Q: The target is a glyoxalase from Amycolatopsis: MTILKTYARLWADDLDGTLPVLRELTGEEPHLRLAFERVELGAIGDFLVIAGPAAERAKYAHASATVLVDDLDEAEATLEASGATITTAKTAGPTGRFLYARHAGGAEAEYVEWTPDLVRRILG

The starting binder is a nanobody, numbered straight along its chain: QVQLVESGGGLVQTGDSLRLSCAASGRTSDLYGLGWFRQAPGKERELVAAIMWISGRTYYADFAKGRFTISRDNAKNMLYLRMSSLKPEDTAVYYCAAGEIILNVYDESDYDYWGQGTQVTVSS

Structure prediction before any mutation:
Amino acid sequence: MTILKTYARLWADDLDGTLPVLRELTGEEPHLRLAFERVELGAIGDFLVIAGPAAERAKYAHASATVLVDDLDEAEATLEASGATITTAKTAGPTGRFLYARHAGGAEAEYVEWTPDLVRRILG
Amino acid sequence: QVQLVESGGGLVQTGDSLRLSCAASGRTSDLYGLGWFRQAPGKERELVAAIMWISGRTYYADFAKGRFTISRDNAKNMLYLRMSSLKPEDTAVYYCAAGEIILNVYDESDYDYWGQGTQVTVSS
């Protein structure tokens, strides 16, 4: 199991209000945009911006990071063996599969396995 | 399962304006971006304009800037393209398209759903 990329999560009212400063800071363009439920997600550099109405984006505020892995089953096994708690079981999403885990110290993160095509197109 | 149906094409004269409409139906809540592409005989299909579902941010091909306007009505699941100052070079089949995950708004491979196309012919 390899961590391919780690995103720091940011929460915002809208993506277009946040992306300009992130473009300036990172020197990059966004590499992923999608709608998920009632929020818009945008990835740029090592940031994942979760944008939408305050009540909707608050549903995601329990986790501070999104960790992209090449094998979610192996990541889950490692997390459980290390004493982390799976707080959201492996679930299908628009980019692949994801889960949430709370580490022994209380920090919570999302672990995501993208489809092979998406990994190739974005990270290849 | 999203269905897109274009309307509003036809024969017009150089300098005229025309409005294209696209009705979206089915599972439209998963859509991130919607757009208009065009294909002239013997040419590759190219983006005309795109609009993002939640934010309303718009993108235009260089040839469209200043002449074409994309807009949406999310309550009615409608996408529009107002074309003004039409030229013979704008003669093409115009397609409504939609995508769930957008990496590059100008890349037709990011759009999963396509309409049947509507012919626009601009005479001299």

A: All structures and binding effects discussed here are computed, not measured.

Q: The first candidate changes the binder's isoleucine 101 to proline, in CDR3. The starting design has no reliable placement on the target, so Ile101 has no known partners. What happens?

A: It is predicted to bind worse, and the start remains the current lead. The placement is still uncertain, so contacts cannot explain the loss.

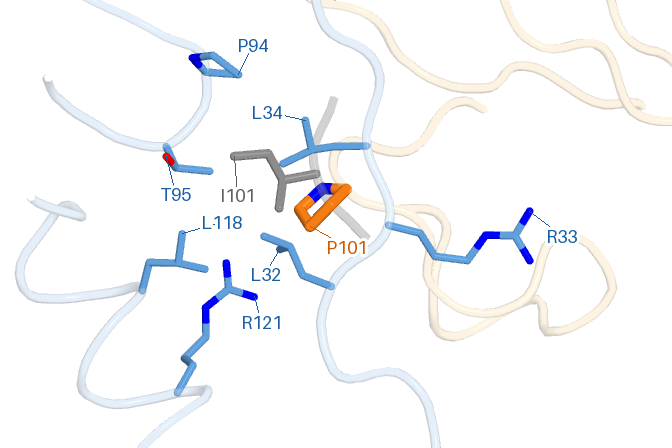
Isoleucine 101 to proline near the target's Leu32, Leu34 and Pro94, with the old side chain gray, the new one orange and target residues blue. The close-ups each come from a single predicted structure, whose polar contacts are dashed; the text goes by what most predictions agree on, which may be fewer bonds.

Q: What about tyrosine 32 to glycine in the binder's CDR1, where the old contacts are equally uncertain?

A: That is a predicted loss, again without a dependable pose, and the edit is dropped. Glycine removes the aromatic ring and may loosen the loop.

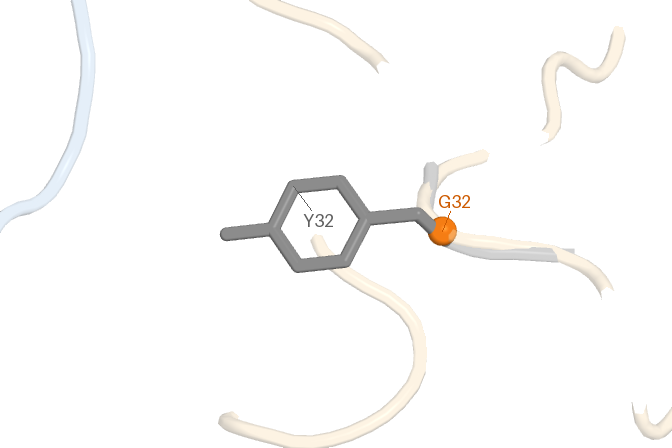
Tyrosine 32 to glycine, with the old binder laid onto the new pose and no target residue near enough to draw.

Q: Back at the binder's Ile101, with its partners unknown, how does isoleucine 101 to valine fare?

A: Predicted binding is essentially unchanged, so isoleucine stays. A pose does emerge, with valine against the target's Leu32, Leu34 and Pro94, suggesting a nonpolar patch suited to an aliphatic side chain.

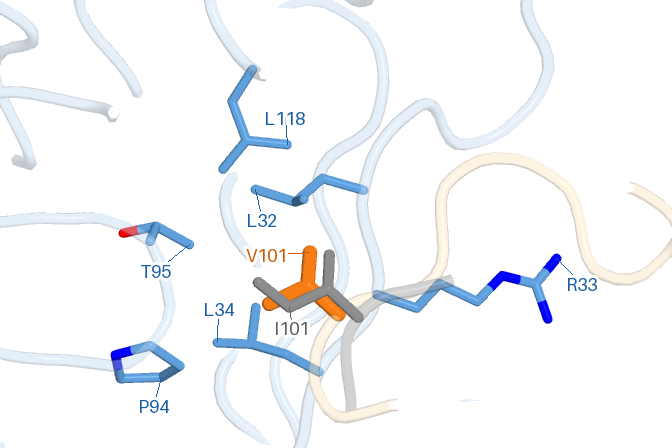
Isoleucine 101 to valine beside the target's Leu32, Leu34 and Pro94.

Q: The next candidate pairs two CDR2 edits, tryptophan 53 to arginine and arginine 57 to serine. Neither old residue has established contacts. What is the result?

A: The pair gives a predicted gain and becomes the current lead. The binder's Ser57 hydrogen-bonds to the target's Asp16, while its Arg53 only grazes the target's Ala35. A small hydroxyl suits a carboxylate partner, but the credit cannot be divided between the edits.

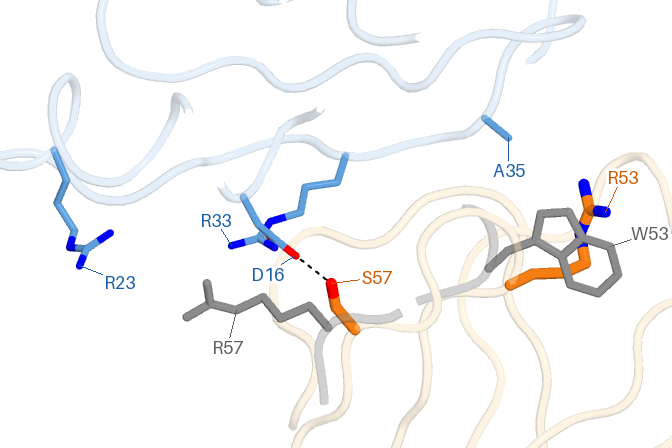
Tryptophan 53 to arginine and arginine 57 to serine, with the target's Asp16, Arg33 and Ala35.

Q: The binder's Ile54, in CDR2, rests against the target's Ala35 and Glu40. What does isoleucine 54 to valine do?

A: This is expected to be a weaker binder and is set aside. Valine keeps only the Glu40 contact. That target residue gains a hydrogen bond from the backbone of the binder's Ser55 but loses one from its Tyr32. Valine may be too short to cover this surface.

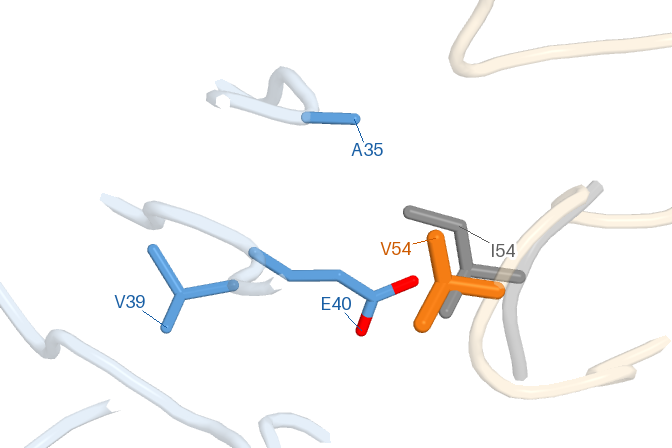
Isoleucine 54 to valine near the target's Ala35, Val39 and Glu40.

Q: In CDR3, the binder's Ser109 just brushes the target's Arg121. How about serine 109 to glutamate?

A: It is predicted to bind better and takes over as the current lead. Glutamate forms salt bridges with the target's Arg120 and Arg121 and lies against the latter. Those attractions probably outweigh the like charge of the target's nearby Asp117.

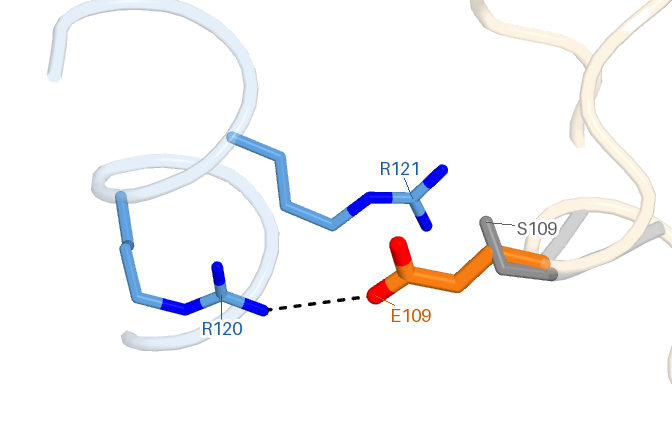
Serine 109 to glutamate with the target's Arg120 and Arg121.

Q: The binder's Ile102, also in CDR3, makes a backbone-to-backbone hydrogen bond with the target's Arg33. What follows from isoleucine 102 to leucine?

A: The candidate is more likely to bind, by the model, so leucine is kept. The backbone bond persists, and the binder's Val105 now meets Arg33 too. At the target's Glu40, a hydrogen bond from the backbone of the binder's Ser55 replaces one from its Tyr32. The benefit may be indirect, through how the loop settles.

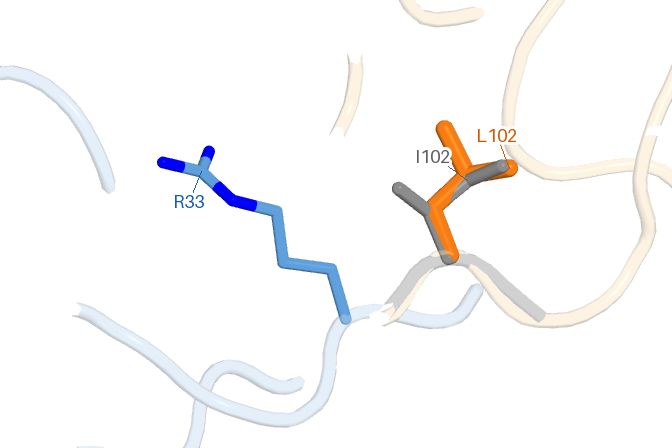
Isoleucine 102 to leucine beside the target's Arg33.

Q: Next door, the binder's Leu103 sits against the target's Arg121 and Ile122. What comes of leucine 103 to tyrosine?

A: A predicted loss, which leaves the current lead in place. Tyrosine keeps both contacts and adds the target's Leu32 and Leu118. However, the binder's Ile101 shifts from the target's Thr95 and Leu118 toward Leu32, so the larger ring may be crowding a neighbor.

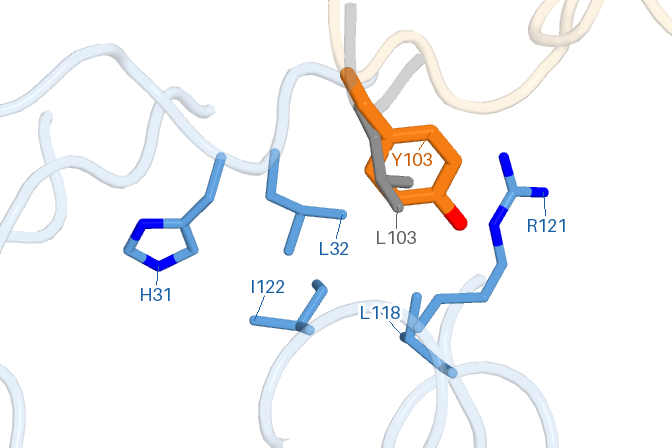
Leucine 103 to tyrosine among the target's Leu32, Leu118, Arg121 and Ile122.

Q: The binder's Ile54 now contacts the target's Ala35, Arg38 and Glu40. How does isoleucine 54 to histidine compare?

A: Histidine is predicted to bind worse and is not kept. It only skims Ala35 and Glu40. The binder's Ser57 nestles against the target's Asp16, but its Ser55 loses a hydrogen bond to Glu40 and its Ile101 leaves the target's Thr95 and Leu118. A flat, polar ring probably fits less well than an aliphatic chain.

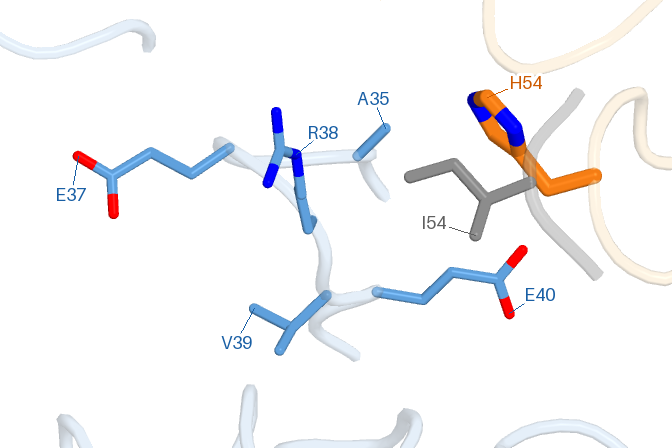
Isoleucine 54 to histidine near the target's Ala35, Arg38 and Glu40.

Q: The binder's Ser55 hydrogen-bonds to the target's Glu40 through both backbone and side chain. What about serine 55 to arginine?

A: By the model, this candidate is less likely to bind, so serine stays. Arginine makes a salt bridge with the target's Asp14 and leans on Glu40, but both hydrogen bonds go. The binder's Tyr32 gains a bond to Glu40, while its Tyr59 loses one to the target's Asp16. The new charge pair apparently cannot replace those short polar links.

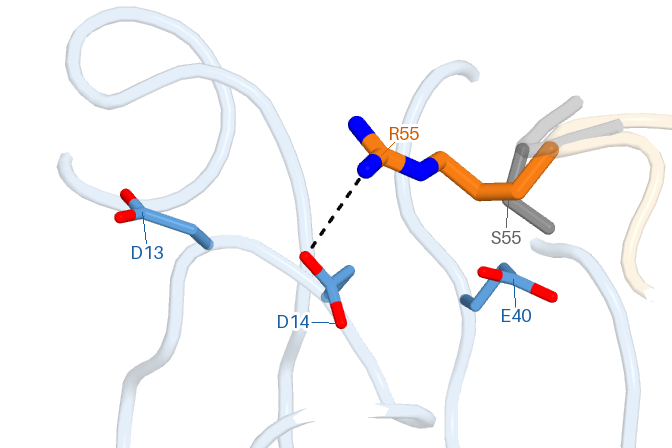
Serine 55 to arginine with the target's Asp13, Asp14 and Glu40.

Q: The binder's Met52, in CDR2, makes only glancing contact with the target's Glu40. What does methionine 52 to threonine bring?

A: It brings a predicted gain and joins the current lead. Threonine hydrogen-bonds to Glu40, and the binder's Tyr32 gains a bond to the target's Arg33. The hydroxyl likely helps by giving the carboxylate a donor that methionine lacks.

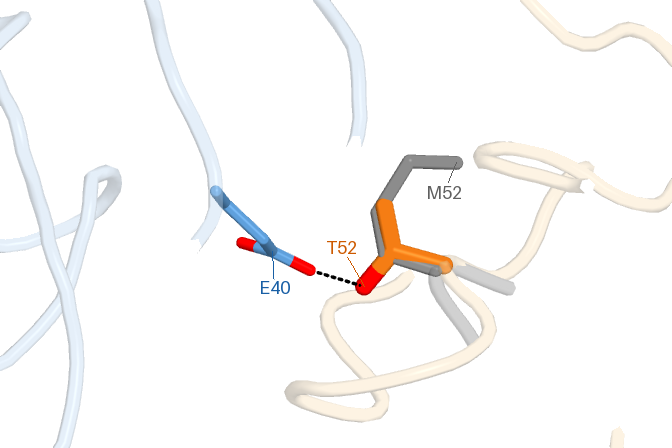
Methionine 52 to threonine beside the target's Glu40.

Q: Another candidate combines serine 57 to threonine with leucine 102 to isoleucine. The old residues bond to the target's Asp16 and the backbone of its Arg33, respectively. How does it do?

A: It is expected to be a weaker binder, and neither edit is kept. Both bonds survive, and threonine also presses against Asp16. Yet the binder's Tyr32 loses its bond to Arg33, and its Ile101 leaves the target's Leu34 and Leu118. This fits the earlier preference for leucine, though threonine's share is unknown.

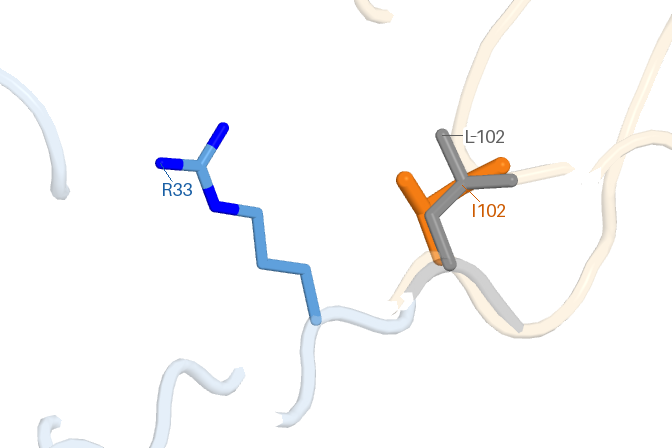
Leucine 102 to isoleucine beside the target's Arg33.

Q: In the current lead, the binder's Leu103 touches the target's His31, Arg121 and Ile122. What does leucine 103 to tyrosine do in this setting?

A: The predicted loss is large, and leucine remains. Tyrosine trades His31 for the target's Leu32 and Leu118. The binder's Ile101 again moves from Leu118 to Leu32, while its Tyr32 loses a hydrogen bond, and its Val105 a contact, with the target's Arg33. Both tyrosine candidates suggest that added bulk here disturbs the surrounding fit.

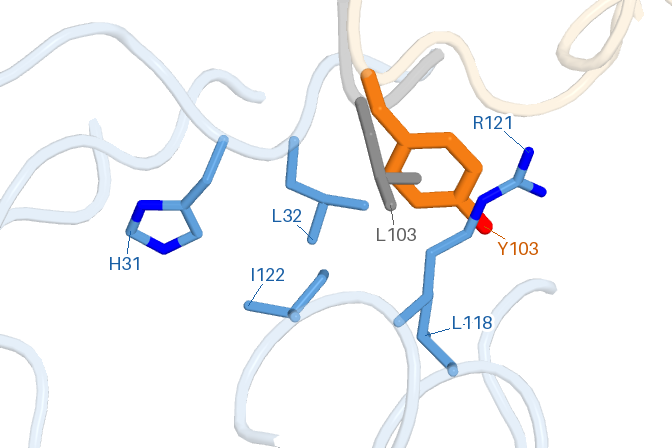
Leucine 103 to tyrosine with the target's His31, Leu32, Leu118, Arg121 and Ile122.

Q: The binder's Val105, in CDR3, lies against the target's Arg33. What is the effect of valine 105 to glycine?

A: Glycine is predicted to bind worse and is discarded. It makes no lasting target contact. The binder's Tyr32 switches its hydrogen bond from Arg33 to the target's Glu40, which loses bonds from the binder's Thr52 and Ser55 backbone. New contacts at the target's Ala35 and Arg121 do not compensate. Valine may help hold Arg33 in position.

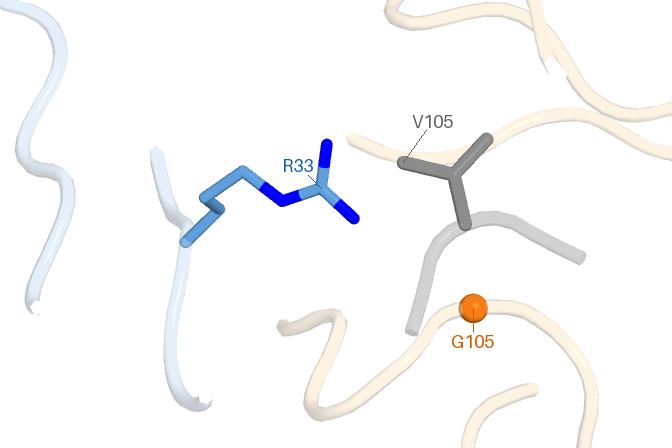
Valine 105 to glycine near the target's Arg33.

Q: With the binder's Ile54 resting on the target's Arg38 and Glu40, how does isoleucine 54 to leucine fare?

A: This one is expected to be a stronger binder and becomes the current lead. Leucine touches the same residues, and the binder's Ile101 loses the target's Leu34, so contacts do not explain the gain. Leucine's shape may simply fit better.

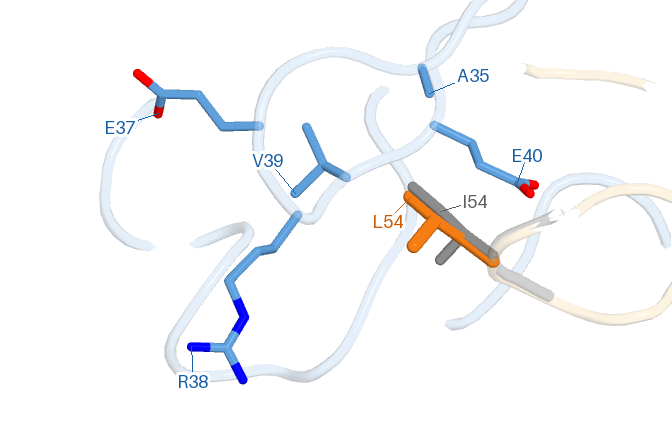
Isoleucine 54 to leucine near the target's Arg38 and Glu40.

Q: Which design is best overall?

A: That last candidate, which has a confidently modelled interface and is predicted to bind far better than the start. It carries Thr52, Arg53, Leu54, Ser57, Leu102 and Glu109.

Its sequence is: QVQLVESGGGLVQTGDSLRLSCAASGRTSDLYGLGWFRQAPGKERELVAAITRLSGSTYYADFAKGRFTISRDNAKNMLYLRMSSLKPEDTAVYYCAAGEILLNVYDEEDYDYWGQGTQVTVSS

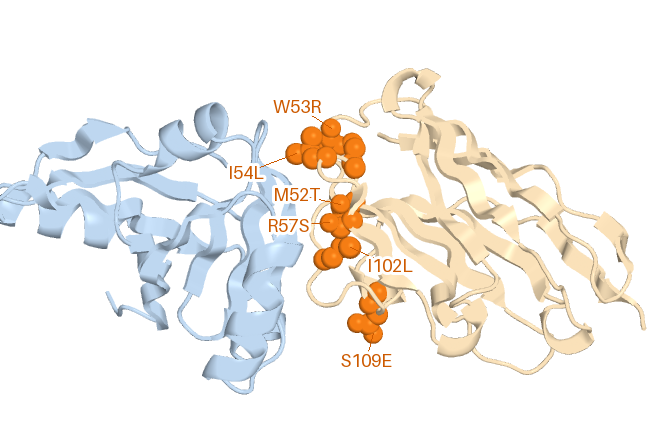
The final complex, with the target pale blue, the binder pale orange and side chains that differ from the start as orange spheres.

Q: What does this target want from a binder?

A: The predictions favor hydroxyls facing its acids: the binder's Thr52 and Ser55 at Glu40, and its Ser57 and Tyr59 at Asp16. The target's Arg33 is a hub, held by the binder's Tyr32, Tyr59, Val105 and Leu102 backbone.

Aliphatic side chains suit binder position 101, against the target's Thr95 and Leu118, and position 103, against its His31, Arg121 and Ile122. Leucine is preferred at binder positions 54 and 102. Negative charge is favored near the target's Arg121, although in the final model the salt bridge comes from the binder's Asp110 rather than its Glu109.

In the binder, the predictions argue against glycine at 32 or 105, proline at 101, valine or histidine at 54, arginine at 55 and especially tyrosine at 103, where extra contacts come at the neighbors' expense.